Target, an MTH865 family protein from Euryarchaeota: MGNIEEELREQFFEAFSPATYPISNQMDLVPTLPNGMSTRFESGDFSMTVIELSMRLSDKQDFPYETVEDLIEDLIDGMKEKGII

Starting binder, a nanobody: QVQLVESGGGLVQAGGTLKLSCAASGSISSLYKLAWYRQAPGKQRELVASIRRTGRTFYADSVKGRFTISKDNAENTLYLRMNSLKPEDTAVYYCKAVDRSEDSSEKYWGQGTQVTVSS

Structure prediction before any mutation:
């Protein structure tokens, strides 16, 4: 059926690519997010906001991120390591 | 625990070449990410280059085309080859390793090696 990883990568790219890189912390992302920390990502039954992801993945972050691609790879890897996806 | 020891720093004339090594106390093949950082006097530590477990590399704009990061899993060693060195590259260079587990992300730093580029 649908590939949750592919769908989330697309949504992450659209949400996070407008930020100014490099980003030194998660707050650098907020000004360009559609709904700030409440911005929501969905795929099938999966549904999480930026703040929920931040809380679940706080120990997986390795700032700074020089590009949106590096950020997305860490998010996806962290979600897999935590069993979220 | 991973211990990291840098070597290969020194004094070199502008335009010269150095190769830094970072020997790890254990296997590096499963580590999530390995990186080189540098810190010049009075400045913040900055990322120079990184290499992920997948082999994907990243380079800071200031070093693109001049520096090459690589690793040797059999020798458990991370490298940074630095060509066309400039006085602006003068800094202490640090090796970093990131290991990830289900519950945490472990980060390890070396003690650093000095690189000085004279004009």
């Amino acid at each position: 059926m649908g590939n949750i990883e592919e769908e989330l990568r697309e949504q992450f790219f659209e949400a996070f690519s407008p930020a100014t890189y490099p980003i030194s912390n998660q707050m650098d992302l907020v000004p360009t997010l559609p709904n700030g920390m409440s911005t929501r990502f969905e795929s099938g039954d999966f549904s999480m906001t930026v703040i929920e992801l931040s809380m679940r993945l706080s120990d997986k972050q390795d700032f700074p991120y020089e590009t949106v691609e590096d950020l997305i790879e860490d998010l996806i890897d962290g979600m897999k390591e935590k069993g979220i996806i | 625990q991973v211990q990291l020891v840098e070597s290969g720093g020194g004094l070199v004339q502008a335009g010269g070449t150095l190769k830094l090594s970072c020997a790890a106390s254990g296997s590096i093949s499963s580590l999530y990410k390995l990186a080189w950082y540098r810190q010049a006097p009075g400045k913040q530590r900055e990322l120079v280059a990184s290499i992920r477990r997948t082999g994907r590399t990243f380079y800071a704009d200031s070093v693109k085309g001049r520096f090459t990061i690589s690793k040797d899993n059999a020798e458990n060693t991370l490298y940074l080859r630095m060509n066309s060195l400039k006085p602006e590259d003068t800094a202490v260079y640090y090796c970093k390793a990131v290991d990830r587990s289900e519950d945490s992300s472990e980060k390890y730093w070396g003690q650093g090696t000095q690189v000085t580029v004279s004009s």

The site on the target was strongly acidic. It comprised helical residues R9, E69, D70, E73, D74, D77, G78, E81 and K82, and loop residues D59 through F63, Y65 and E66. Numbering runs sequentially along each chain, not by an antibody scheme. All structures and outcomes here were computed, and none came from an assay. Each mutant was built on and compared with the baseline, the best design so far.

In this model, K33V/R56N appeared to leave the binder worse at binding. It removed positive charges from CDR1 and CDR2, but neither the start nor the mutant could be placed reliably on the target, so no contacts explained the decline.

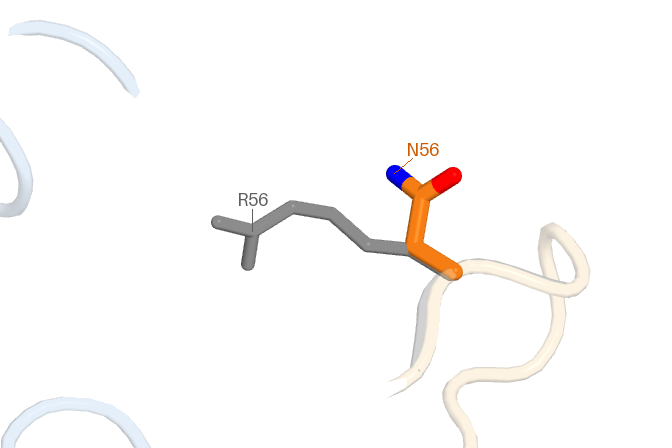
R56N, with the old binder laid onto the new pose; close-ups show old side chains gray, new ones orange and target residues, where near enough, blue. In every panel, a dashed line is a polar contact in that particular model; the text follows the consensus of the predictions, so the two can differ.

Y32D/R52Y/R100H made for a worse predicted binder. It altered all three CDRs and removed two arginines, again without a dependable pose to interpret.

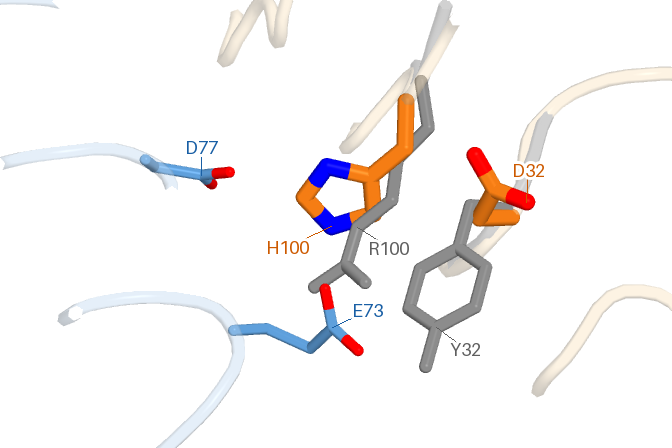
R100H and Y32D near target E73 and D77, with the old binder overlaid.

The computed effect of R56D/K96D/R100P on binding was negative. Trading positive charges for aspartates may have suited this acidic target poorly, though the placement remained uncertain.

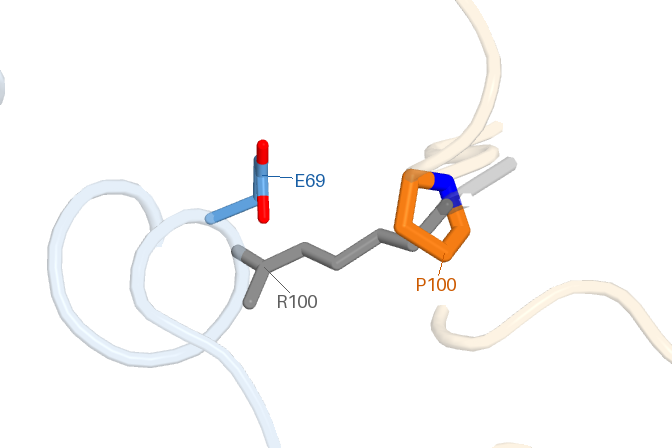
R100P near target E69, with the old binder overlaid.

R100N/E102Y/S105H was predicted to be detrimental to binding. These changes, all in CDR3, yielded no trustworthy contacts.

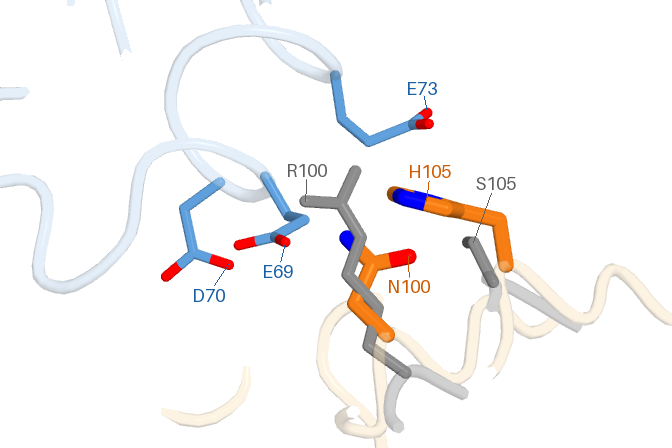
R100N and S105H near target E69, D70 and E73, with the old binder overlaid.

In silico, the affinity of R100A/D103N declined. Neutralizing these two CDR3 residues left the pose unresolved, and the start remained the baseline.

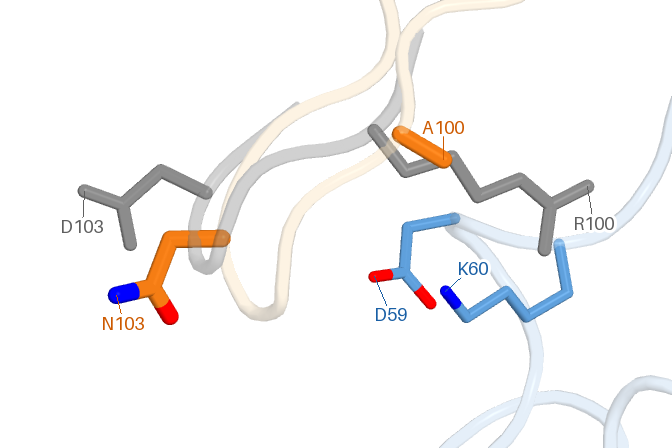
R100A and D103N near target D59 and K60, with the old binder overlaid.

Y32H/R100W/S105T appeared to improve binding in the model, and a defined interface emerged. In CDR3, W100 packed against target K60, D74, D77, G78 and E81, while T105 hydrogen-bonded to the backbone of target D59. In CDR1, H32 hydrogen-bonded to target D74 and lay against D77. The broad indole plausibly found room over the glycine, which has no side chain, though this mutant could not apportion credit. All three changes entered the baseline.

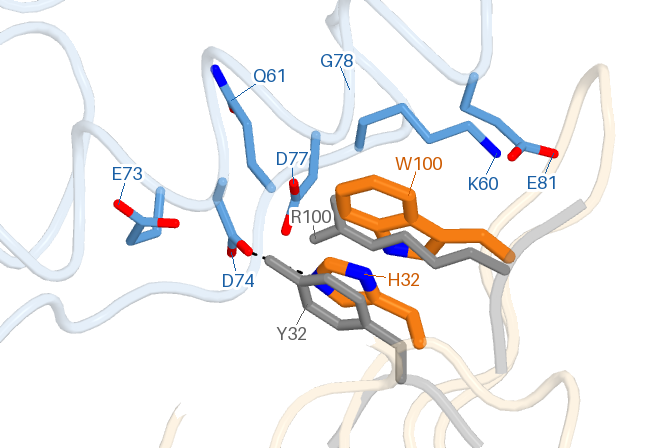
R100W and Y32H with target K60, D74, D77, G78 and E81.

K33R/F58V/S101I gave an essentially unchanged binder in the prediction and was not kept. At CDR1 position 33, salt bridges to target D62 and D74 became bridges to D62 and D70. In CDR2, position 58 shifted its packing from target T67 to D70, and R53 lost its bridge to target E81. Binder I101 retained the hydrogen bond to target K60, presumably because that bond used the main chain.

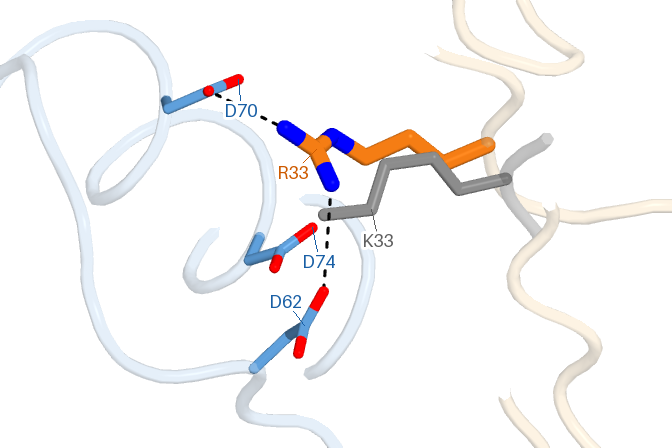
K33R with target D62, D70 and D74.

The modelled effect of R53K/T54S/F58L on binding was strongly positive. Where F58 had rested on target T67, L58 packed against E69 and D70. K53 gave up the arginine's bridge to target E81, and position 54 had no steady contact before or after. Elsewhere, framework L47 gained a backbone hydrogen bond to target E66, and CDR3 K107 bonded to the backbone of target F63. The smaller leucine may have let the binder seat better, but it was not tested alone. All three changes were carried forward.

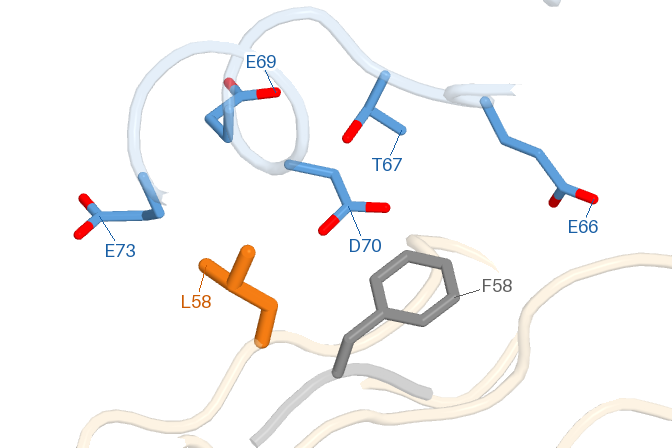
F58L with target E66, T67, E69 and D70.

R52Y/D103K was predicted to harm binding. R52 in CDR2 had formed salt bridges with target D70, D74 and D77, whereas tyrosine managed only a hydrogen bond to D70 and packing against E73. Binder position 103 merely grazed target D59 either way, so the lost charge at 52 was the likelier cause.

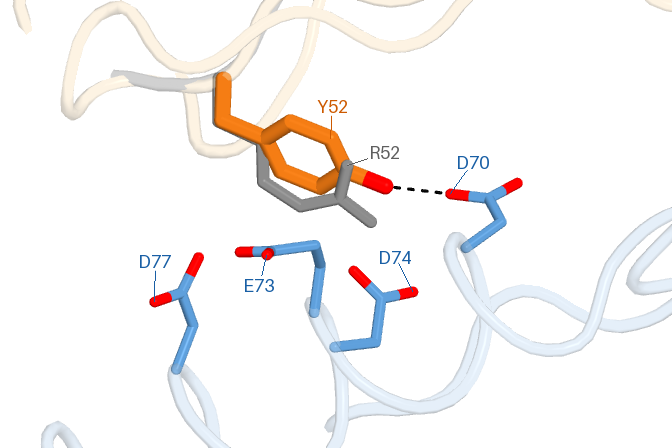
R52Y with target D70, E73, D74 and D77.

The computed affinity of K33H/S104Y fell far below the baseline, and the binder no longer had a reliable placement. K33 had bridged target D62, D70 and D74, while S104 had only brushed the target loop. Histidine, shorter and mostly neutral, probably could not serve that acidic cluster as lysine or arginine had.

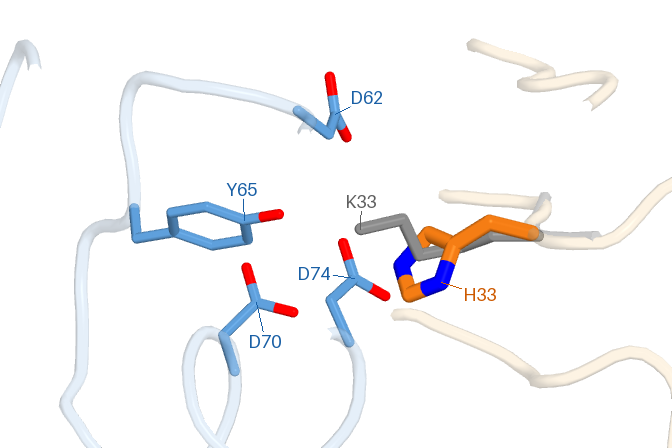
K33H laid onto the earlier pose, with target D62, Y65, D70 and D74.

In this model, R52L/W100S/S101Q left the binder far worse at binding, with no credible pose. Leucine could not supply the three salt bridges of R52, and serine offered little of the surface W100 had spread between target K60 and E81. Either loss might have undone the interface.

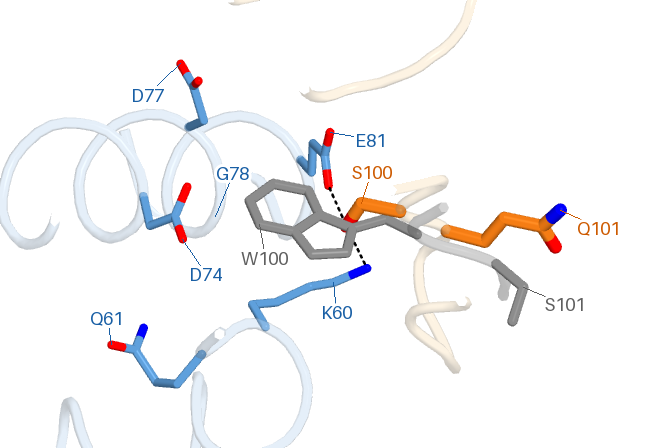
W100S and S101Q with target K60, D74, D77, G78 and E81.

T57I/S101T made for a better predicted binder and became the baseline. CDR2 position 57 had no lasting target contact in either form, and T101 kept the backbone hydrogen bond to target K60. Nearby, binder T105 gained a backbone-to-backbone bond with target D59. The branched threonine may have steadied CDR3, but the changed residues' own contacts did not explain the gain.

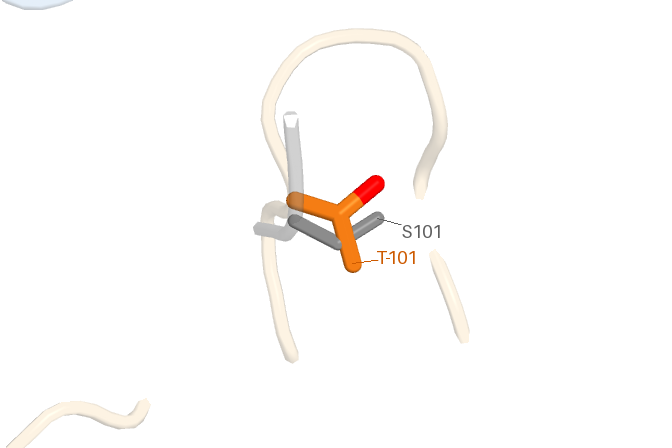
S101T, with no target residue near enough to draw.

The predicted effect of W100R/S104I/T105S on binding was strongly negative. R100 made salt bridges to target D74 and E81 and a hydrogen bond to the K60 backbone, but of the tryptophan's packing it retained only that against K60. Binder S105 lost the hydrogen bonds to target D59, and position 104 lost its glancing contact. The new charge pairs apparently did not repay these losses.

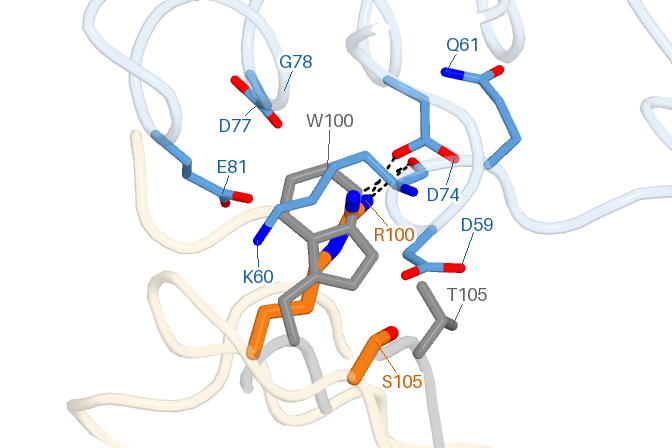
W100R and T105S with target D59, K60, D74 and E81.

R56F/L58F/D103Y was computed to be detrimental to binding. F56 still lay against target E73 but lacked the arginine's salt bridge, while Y103 stayed peripheral. F58 packed against target E66 and T67 instead of E69 and D70. Binder K33 lost its bridges to target D70 and D74, and L47 its hydrogen bond to E66, which fitted the idea that a bulky ring at 58 altered the seating.

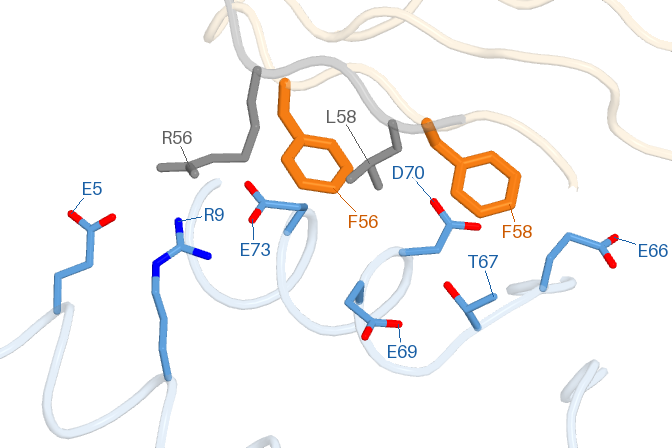
R56F and L58F with target R9, E66, T67, E69, D70 and E73.

In silico, the affinity of L34M/W100R dropped steeply. Binder position 34 made no steady target contact, and R100 again exchanged broad packing for bridges to target D74 and E81. The backbone bonds from binder L47 and T105 also disappeared. An internal effect of M34 could not be excluded, but two large declines sharing W100R suggested that this patch favored an aromatic face over another charge.

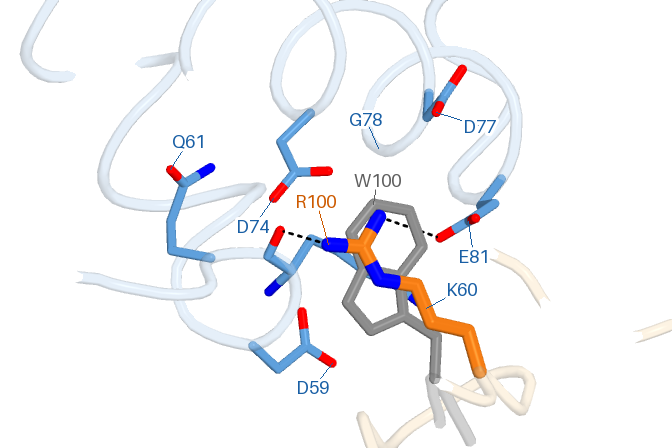
W100R with target K60, D74, D77, G78 and E81.

R52V/R56D/S104R appeared to leave modelled binding much weaker. V52 scarcely reached the target helix that R52 had bridged, and D56 set a negative charge beside target E73, probably turning attraction into repulsion. R104 only skimmed target D59, and T105 lost its backbone-to-backbone bond there.

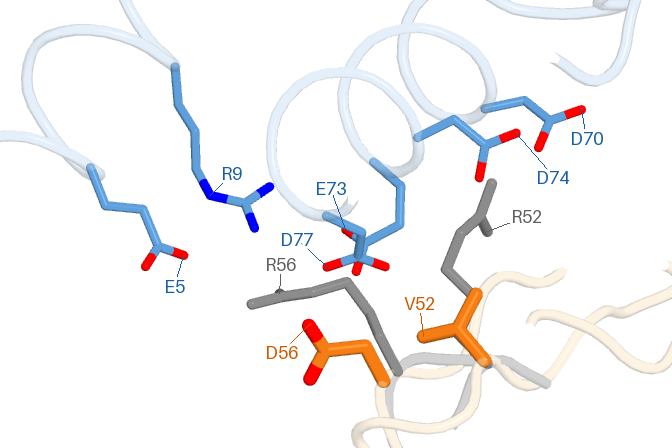
R52V and R56D with target R9, D70, E73, D74 and D77.

S54T/K96G/S104N made for a far worse binder in the prediction. Positions 54 and 104 remained marginal contacts, but glycine removed the salt bridge from K96 to target D62. Binder K33 also lost its bridge to target D74, and T105 its backbone-to-backbone bond with D59. Lost charge or added flexibility at the base of CDR3 seemed the most likely cause.

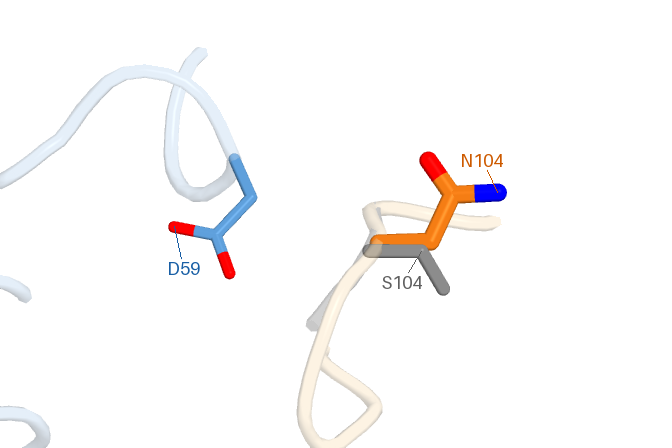
S104N with target D59.

The computed effect of K33R/R52D/K107L on binding was severely negative, and no dependable pose remained. R33 had been tolerated in an earlier mutant, which pointed to the other changes. D52 put an acid where arginine had paired with target D70, D74 and D77, and leucine could not reproduce the bonds from K107 to target D62 and F63.

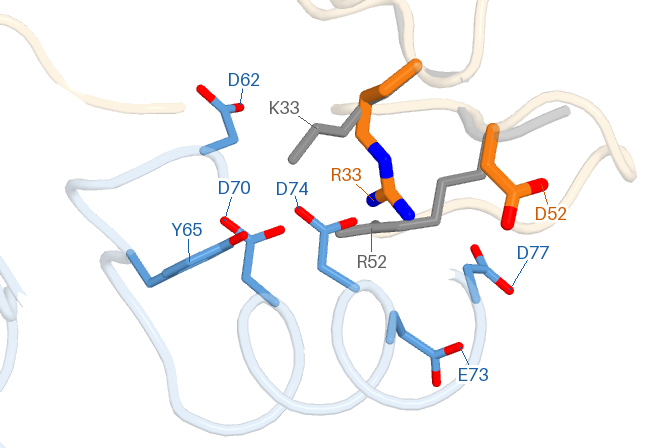
K33R and R52D laid onto the earlier pose, with target D62, D70, D74 and D77.

R52E/R56K/K107N was predicted to be highly detrimental to binding, and its placement was likewise uncertain. K56 preserved a positive charge, but position 52 was again reversed and position 107 neutralized. Repulsion from the target's acidic helix, together with the missing bridge to target D62, was a plausible explanation.

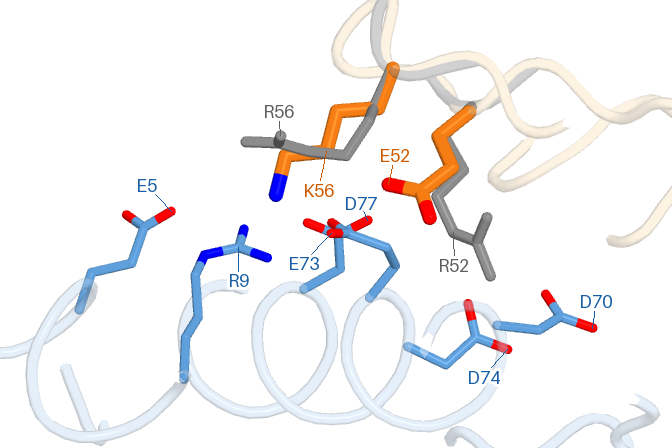
R52E and R56K laid onto the earlier pose, with target R9, D70, E73, D74 and D77.

The best design overall carried Y32H/R53K/T54S/T57I/F58L/R100W/S101T/S105T. It had a confidently modelled interface and was predicted to bind far better than the start.

Final sequence: QVQLVESGGGLVQAGGTLKLSCAASGSISSLHKLAWYRQAPGKQRELVASIRKSGRILYADSVKGRFTISKDNAENTLYLRMNSLKPEDTAVYYCKAVDWTEDSTEKYWGQGTQVTVSS

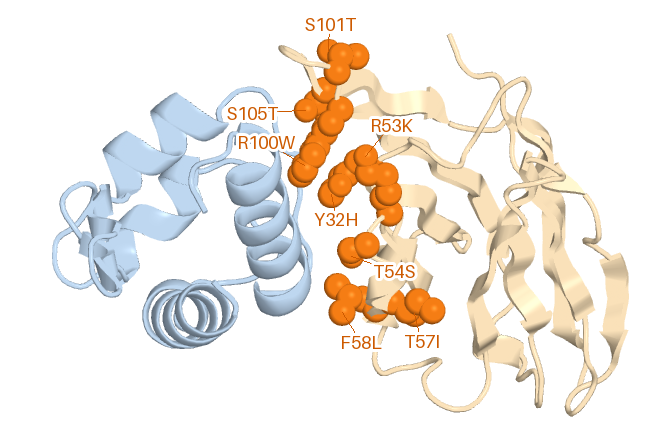
The whole final complex, with the target pale blue, the binder pale orange and side chains that differ from the start as orange spheres.

The predictions favored a binder that met the target's acids with long, positive side chains: K33 against D62, D70 and D74, R52 against D70, D74 and D77, R56 against E73, and K96 and K107 against D62. Binder position 100 was the exception, where tryptophan lying across target K60 and the helix around G78 was preferred to arginine. Binder H32 bonding to target D74, a compact L58 against target E69 and D70, and hydrogen bonds from L47, T101 and T105 to the target loop completed the interface. Because the changes came in groups, these individual preferences remained inferences. The predictions argued against neutral or acidic replacements for the interface's positive residues, against giving up W100 and, more tentatively, against an aromatic ring at 58.